# A minibinder against a DUF883 domain-containing protein

A lone phenylalanine stands out among the glycines and aliphatic residues near the C terminus of the target, a DUF883 domain-containing protein from Gammaproteobacteria. The starting design, a helical 75-residue minibinder, met that ring and several of the target's helical stretches.

Target sequence: MATQANNQELQEQVSALRKDFGDITETLKTLTSDYAKQGQARVKQSAEQAQKHAQQTITHAQQEVEARPYTSMAVAFGVGVVIGKLLDR

Starting design: SNFSKKEKTEMFRATGISNIRIARAAIKNPANKDIAIKTLKIQIEANKRVKPEFGELAEVGIEFLEKLLEIVEKL

Predicted starting complex, target first:
């Protein structure tokens, strides 16, 4: 019985999150079209250093996820922030 | 971990927003495509590994990440 009440609250939160993510996904599809038109080649040279640092972060995160259970939470919730900031200047 | 349901939901919302930056970086600069794909794939694996603790929230996270990956792979 307590499980049923907890499931209802969780389902409401999951539904809201799924809707928010769905709306964002549609916005990104529109943005893809807009950016493809504007200037797809203009930033190639400056991305190389950021790419190298991002790759190093990914490699380390992969090793940590495989070695330690708690690192999977850190990867799930933190590495995206770091790499996003490196790439989306 | 001993996070409340609301705290867990907000963690997934925040990480989802951060992953938007990864997809946007690939959209803005084609040189970021390969790194963005790799990052999204490791995020999917990490979400799968936390699924026993986070349940359906991790499933929603995986679903979202897979949609982002699909967008980036077509770039």
């Amino acid at each position: 019985m307590a499980t049923q009440a907890n499931n209802q609250e969780l389902q409401e939160q999951v539904s809201a999150l799924r809707k928010d993510f769905g709306d964002i996904t549609e916005t990104l599809k529109t943005l893809t079209s807009d950016y493809a038109k504007q200037g797809q080649a203009r930033v190639k040279q400056s991305a190389e250093q950021a790419q190298k640092h991002a790759q190093q972060t990914i490699t380390h995160a992969q090793q940590e996820v495989e070695a330690r259970p708690y690192t999977s939470m850190a990867v799930a919730f933190g590495v995206g922030v770091v790499i996003g900031k490196l790439l989306d200047r | 971990s001993n996070f409340s349901k609301k705290e867990k939901t907000e963690m997934f919302r925040a990480t989802g927003i951060s992953n938007i930056r990864i997809a946007r970086a690939a959209i803005k600069n084609p040189a970021n495509k390969d790194i963005a794909i790799k990052t999204l794939k490791i995020q999917i694996e990490a979400n799968k590994r936390v699924k026993p603790e986070f349940g359906e929230l991790a499933e929603v996270g995986i679903e979202f990440l897979e949609k982002l990956l699909e967008i980036v792979e077509k770039l």

All structures and binding outcomes here were computed, and none was checked by experiment. Each round altered the incumbent, the best design up to that point, and changes were carried forward only where stated.

## Helix 2 and the binder's termini

Round 1 put tyrosine in place of Asn32, which had hydrogen-bonded to target Gln51 and rested on Leu87. After the change, the binder showed a predicted gain in affinity, and Tyr32 was kept. The ring lay against target Ala47, Ala50, Gln51 and Leu87, probably covering nonpolar surface that asparagine had left open.

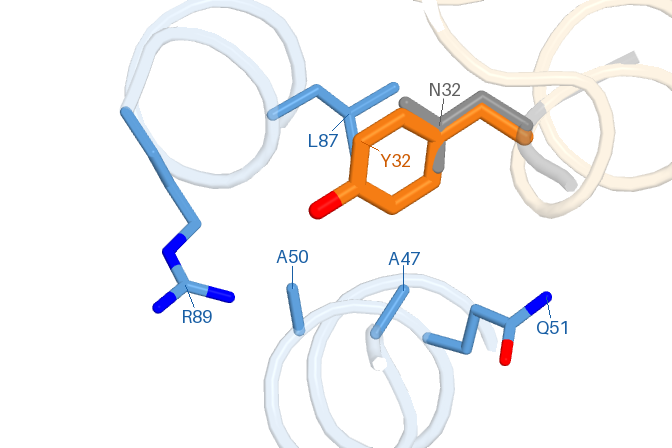
Tyrosine (orange) in place of Asn32 (gray), with target Ala47, Ala50, Gln51 and Leu87 in blue. Dashes in these pictures mark polar contacts in a single prediction; only those that persist from model to model count as bonds in the text.

Round 2 tried arginine in place of Gln43, which had grazed target Val75, Ala76 and Gly80. Relative to the incumbent, the modelled interaction was weaker. The variant could not be placed reliably, though a long, charged side chain plausibly suited this hydrophobic stretch poorly.

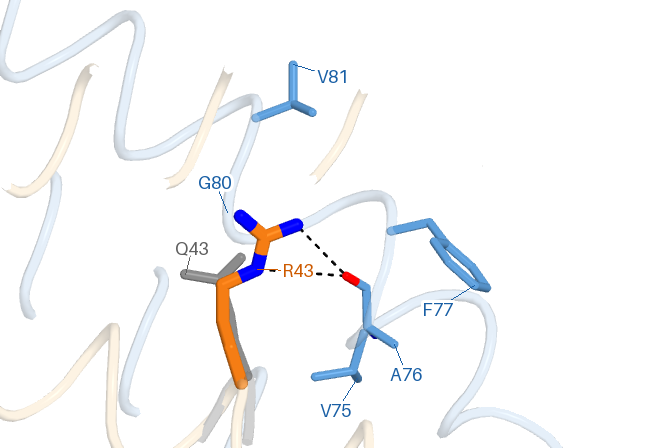
Arginine in place of Gln43, with target Val75, Ala76 and Gly80.

Round 3 combined serine in place of Pro30 with lysine in place of Leu75. Both old residues had touched target Arg42, and the proline also Lys44. The binder was predicted to be looser. Serine found no lasting partner, lysine only brushed target Thr32, and hydrogen bonds from neighbouring residues to target Arg42 and Gln45 disappeared. Contact with that loop apparently mattered, but neither change could be blamed alone.

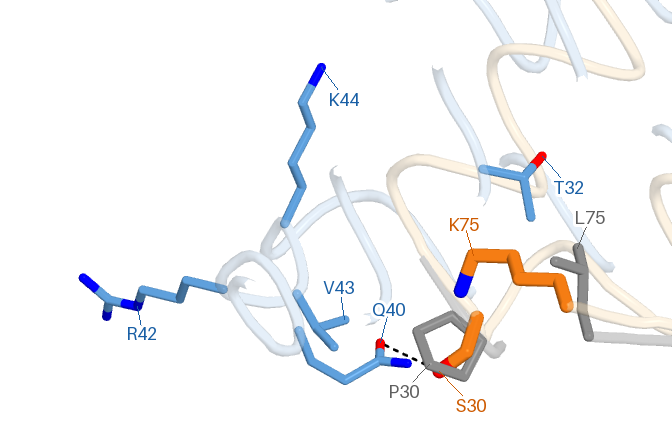
Serine in place of Pro30 and lysine in place of Leu75, with target Thr32, Arg42 and Lys44.

## Helix 1 at the target's N terminus

Round 4 put asparagine in place of Lys5, a hydrogen-bond partner of target Asn6. The model indicated a stronger interface, and Asn5 was kept. It settled against target Leu10, while binder Glu56 gained a hydrogen bond to target Gln11. The shorter, neutral side chain may have fitted closer to this helix.

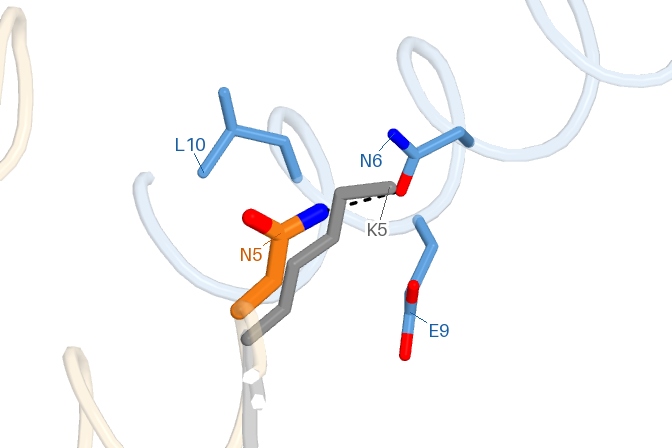
Asparagine in place of Lys5, with target Asn6, Glu9 and Leu10.

Round 5 paired tyrosine in place of Lys6, which had skimmed target Gln13, with asparagine in place of Arg13, which had lain on target Leu17 and formed a salt bridge with Asp20. Set against the incumbent, the variant was a weaker predicted binder. Tyrosine made no stable contact, and asparagine hardly reached target Leu17. The lost salt bridge was a likely cause, though it was not tested separately.

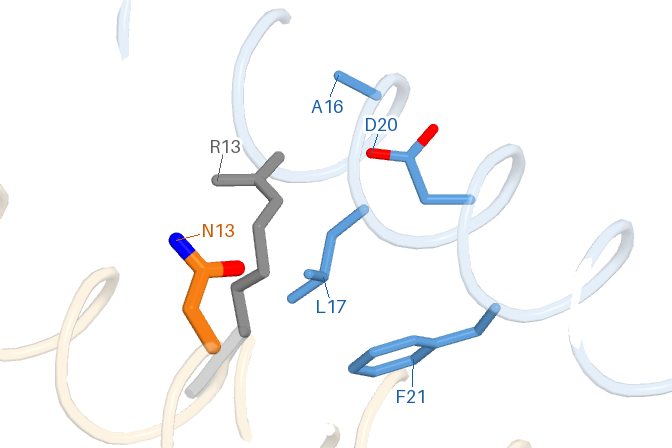
Asparagine in place of Arg13, with target Leu17 and Asp20.

## The face of helix 2

Round 6 introduced arginine in place of Thr39, which had touched target Ile83, and serine in place of Ile42, which had met target Ala61, Gln62 and Val65. Predicted affinity fell sharply, and no dependable arrangement of the complex emerged. Crowding a charge into a nonpolar site, removing hydrophobic bulk, or both could have been responsible.

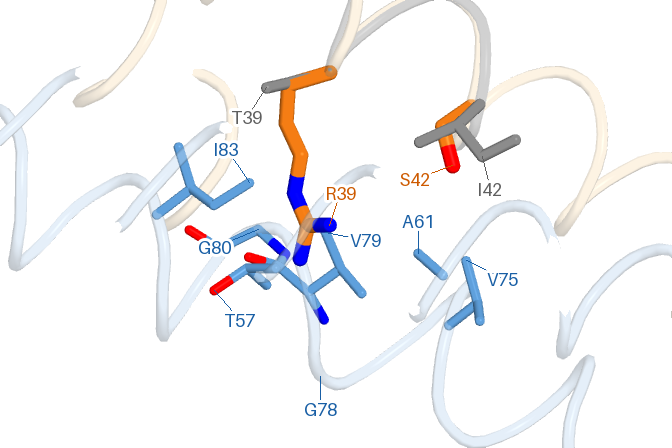
Arginine in place of Thr39 and serine in place of Ile42, laid onto the earlier design's pose, with target Ala61, Val79 and Ile83.

Round 7 tried serine in place of Tyr32, whose ring had covered target Ala47, Ala50, Gln51 and Leu87. The computed interaction was weaker than the incumbent's. Of those partners serine retained only Leu87, suggesting that it was too small to span the patch.

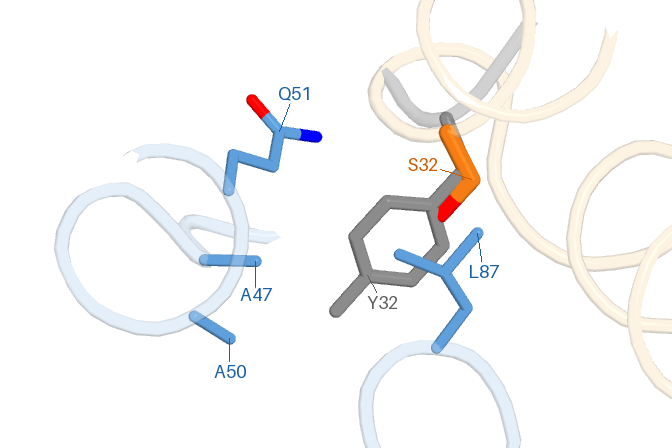
Serine in place of Tyr32, with target Ala47, Ala50, Gln51 and Leu87.

## Around the turn between helices 1 and 2

Round 8 put tryptophan in place of Ile27, which had rested on target Leu31 and Tyr35. Predicted binding was on par with the incumbent's. The indole met target Thr32 instead, and binder Lys28 lost touch with target Tyr35, so the contacts seem to have been traded about evenly.

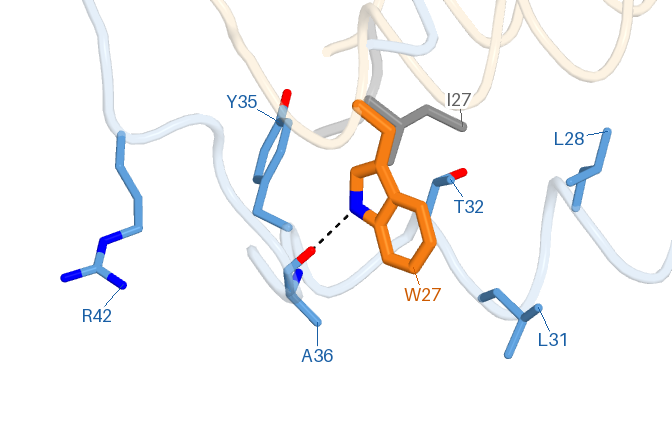
Tryptophan in place of Ile27, with target Leu31, Thr32 and Tyr35.

Round 9 tested methionine in place of Arg24, a neighbour of target Leu31. In the model, this weakened the interface. Methionine touched both Leu28 and Leu31 of the target, so local packing did not explain the loss. Charge may have mattered, since Arg24 had paired with target Asp88 in the starting design.

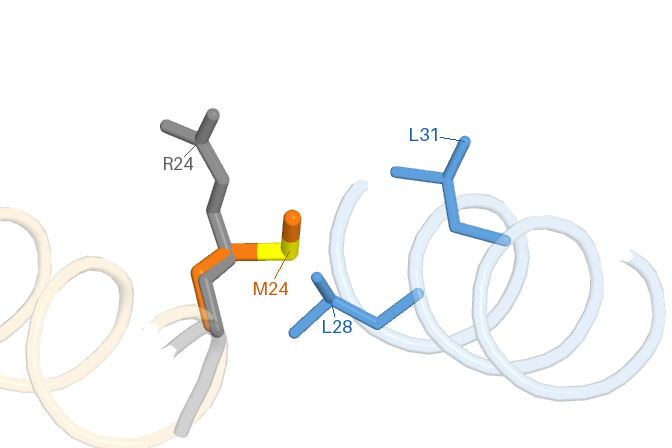
Methionine in place of Arg24, with target Leu28 and Leu31.

Round 10 put glycine in place of Tyr32, over target Ala47, Ala50, Gln51 and Leu87. This variant was predicted to bind far more weakly than the incumbent. Glycine held none of those contacts, and its flexibility may also have unsettled helix 2, which would fit a larger loss than with serine.

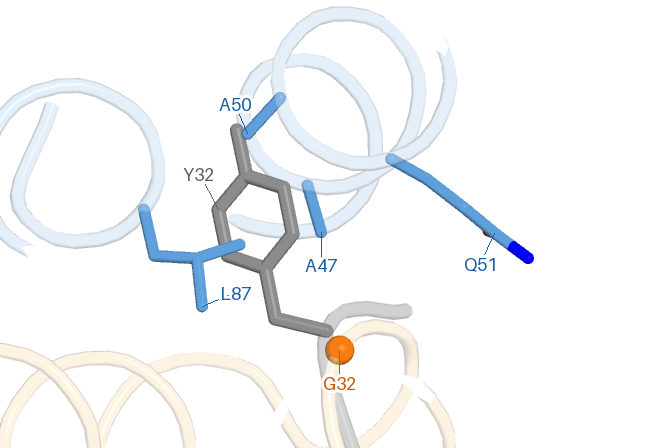
Glycine in place of Tyr32, with target Ala47, Ala50, Gln51 and Leu87.

## Along the target's C-terminal helix

Round 11 tried tyrosine in place of Arg21, which had lain over target Gly84. After the change, the binder lost predicted affinity. Tyrosine still covered that glycine, but binder Met11 and Phe12 left target Phe77. Other contacts formed, including a salt bridge from binder Lys28 to target Asp88, leaving the cause unclear.

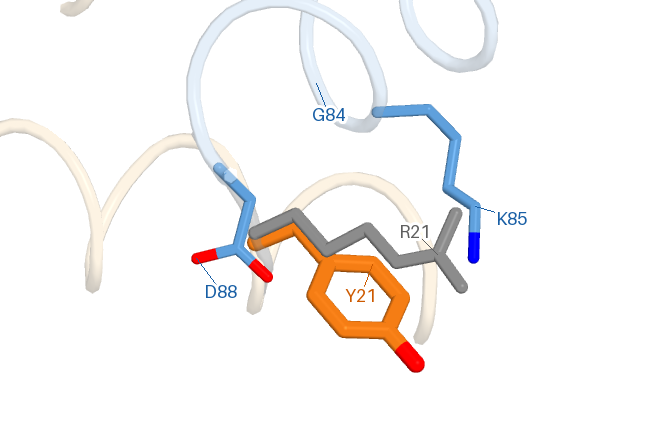
Tyrosine in place of Arg21, with target Gly84, Lys85 and Asp88.

Round 12 put phenylalanine in place of Ile42, which had contacted target Ala61, Gln62 and Val65. Relative to the incumbent, the modelled interaction was stronger, and Phe42 was kept. The ring preserved those partners and added target Val75 and Val79, probably filling more of the space between two target helices. Binder Met11 and Phe12 left target Phe77 here too, so that shift alone was a poor guide to outcome.

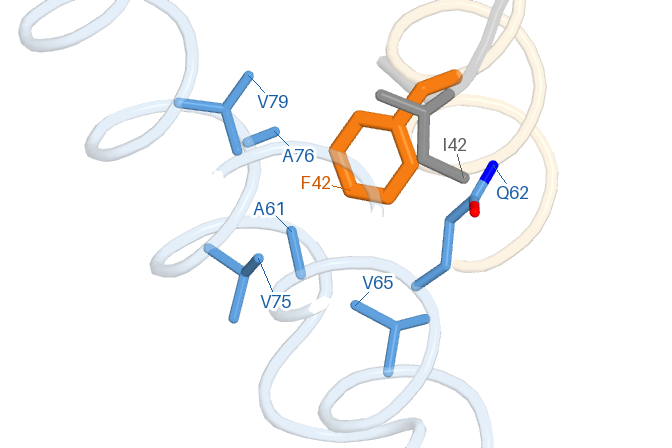
Phenylalanine in place of Ile42, with target Ala61, Gln62, Val65, Val75 and Val79.

Round 13 tested alanine in place of Ser18, which had sat against target Gly80 and Val81. Expected affinity was about level with the incumbent's. Alanine made the same contacts, suggesting that the hydroxyl contributed little.

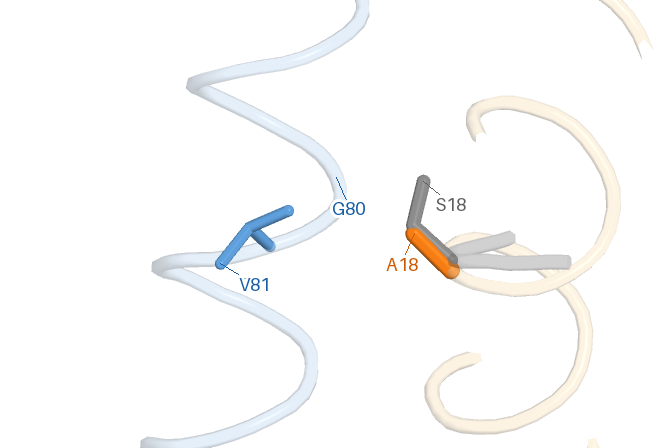
Alanine in place of Ser18, with target Gly80 and Val81.

Round 14 combined methionine in place of Ile17, which had lacked a consistent partner, with isoleucine in place of Ala46, which had grazed target Ser72 and Ala76. The model indicated a stronger interface, and both changes were kept. Methionine reached target Ile24, while isoleucine nestled among target Val65, Ser72 and Ala76. Added hydrophobic packing probably helped, but the share of each change was unknown.

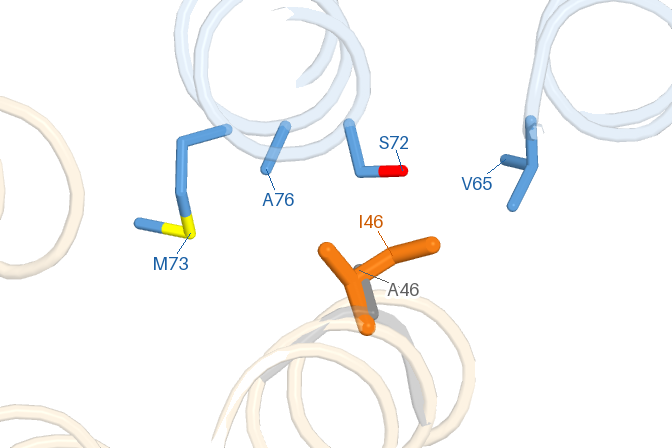
Isoleucine in place of Ala46, with target Val65, Ser72 and Ala76.

## Helix 1 and its leading loop

Round 15 put asparagine in place of Thr15, which had touched target Met73, Ala76 and Phe77. Set against the incumbent, the variant was an equivalent predicted binder. Asparagine retained the first two contacts and swapped packing against target Phe77 for a hydrogen bond to its backbone, apparently an even exchange.

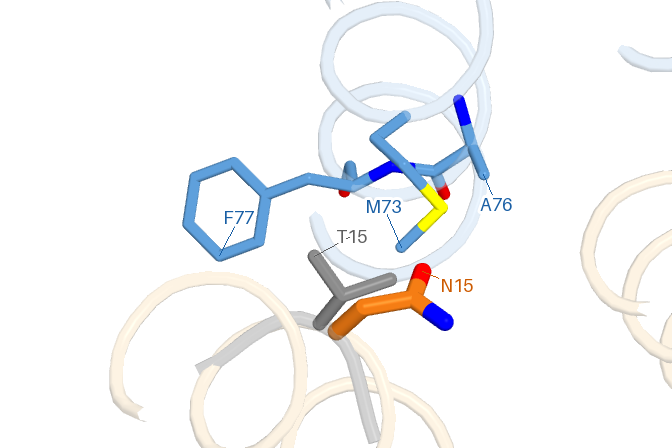
Asparagine in place of Thr15, with target Met73, Ala76 and Phe77.

Round 16 paired histidine in place of Phe3, which had leaned on target Tyr70, with glutamine in place of Lys8, which had only brushed it. Computed affinity stayed about the same. Histidine lost the contact while glutamine hydrogen-bonded to that tyrosine, so the effects may have cancelled.

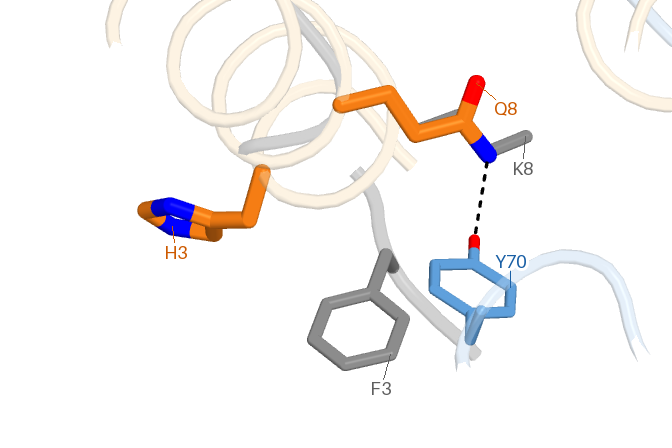
Histidine in place of Phe3 and glutamine in place of Lys8, with target Tyr70.

Round 17 tried arginine in place of Ile20, which had rested on target Ile24. The predicted interaction was neither stronger nor weaker than the incumbent's. Arginine maintained the contact, presumably through the aliphatic part of its side chain.

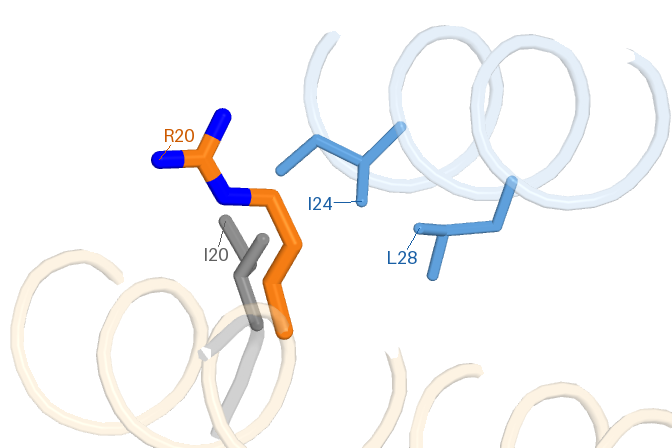
Arginine in place of Ile20, with target Ile24 and Leu28.

## The whole interface

The best design was the incumbent from round 14, carrying Asn5, Met17, Tyr32, Phe42 and Ile46. It ranked far above the start in the predictions, and its interface was modelled with confidence.

Final design: SNFSNKEKTEMFRATGMSNIRIARAAIKNPAYKDIAIKTLKFQIEINKRVKPEFGELAEVGIEFLEKLLEIVEKL

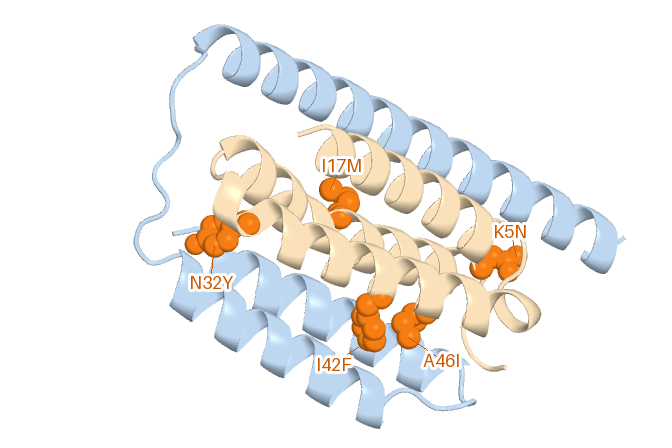
The final complex, with the target pale blue, the binder pale orange and the side chains that differ from the start as orange spheres.

The predictions favored large aromatic or aliphatic side chains along binder helix 2. The best-supported choices were tyrosine at 32, spanning target Ala47, Ala50, Gln51 and Leu87, and phenylalanine at 42, between target Val65 and Val79. Isoleucine at 46 and methionine at 17 were favored as a pair, and asparagine was preferred to lysine at 5.

On helix 1, the predictions supported retaining binder Arg13 opposite target Asp20, and binder Arg21 and Arg24 opposite target Asp88, all of which formed salt bridges in the final model. Binder positions 15, 18, 20 and 27, and 3 and 8 together, tolerated the substitutions tried without gain. The changes to avoid, by prediction, were small residues at 32, arginine at 43, arginine at 39 combined with serine at 42, and polar replacements for Pro30 and Leu75 together.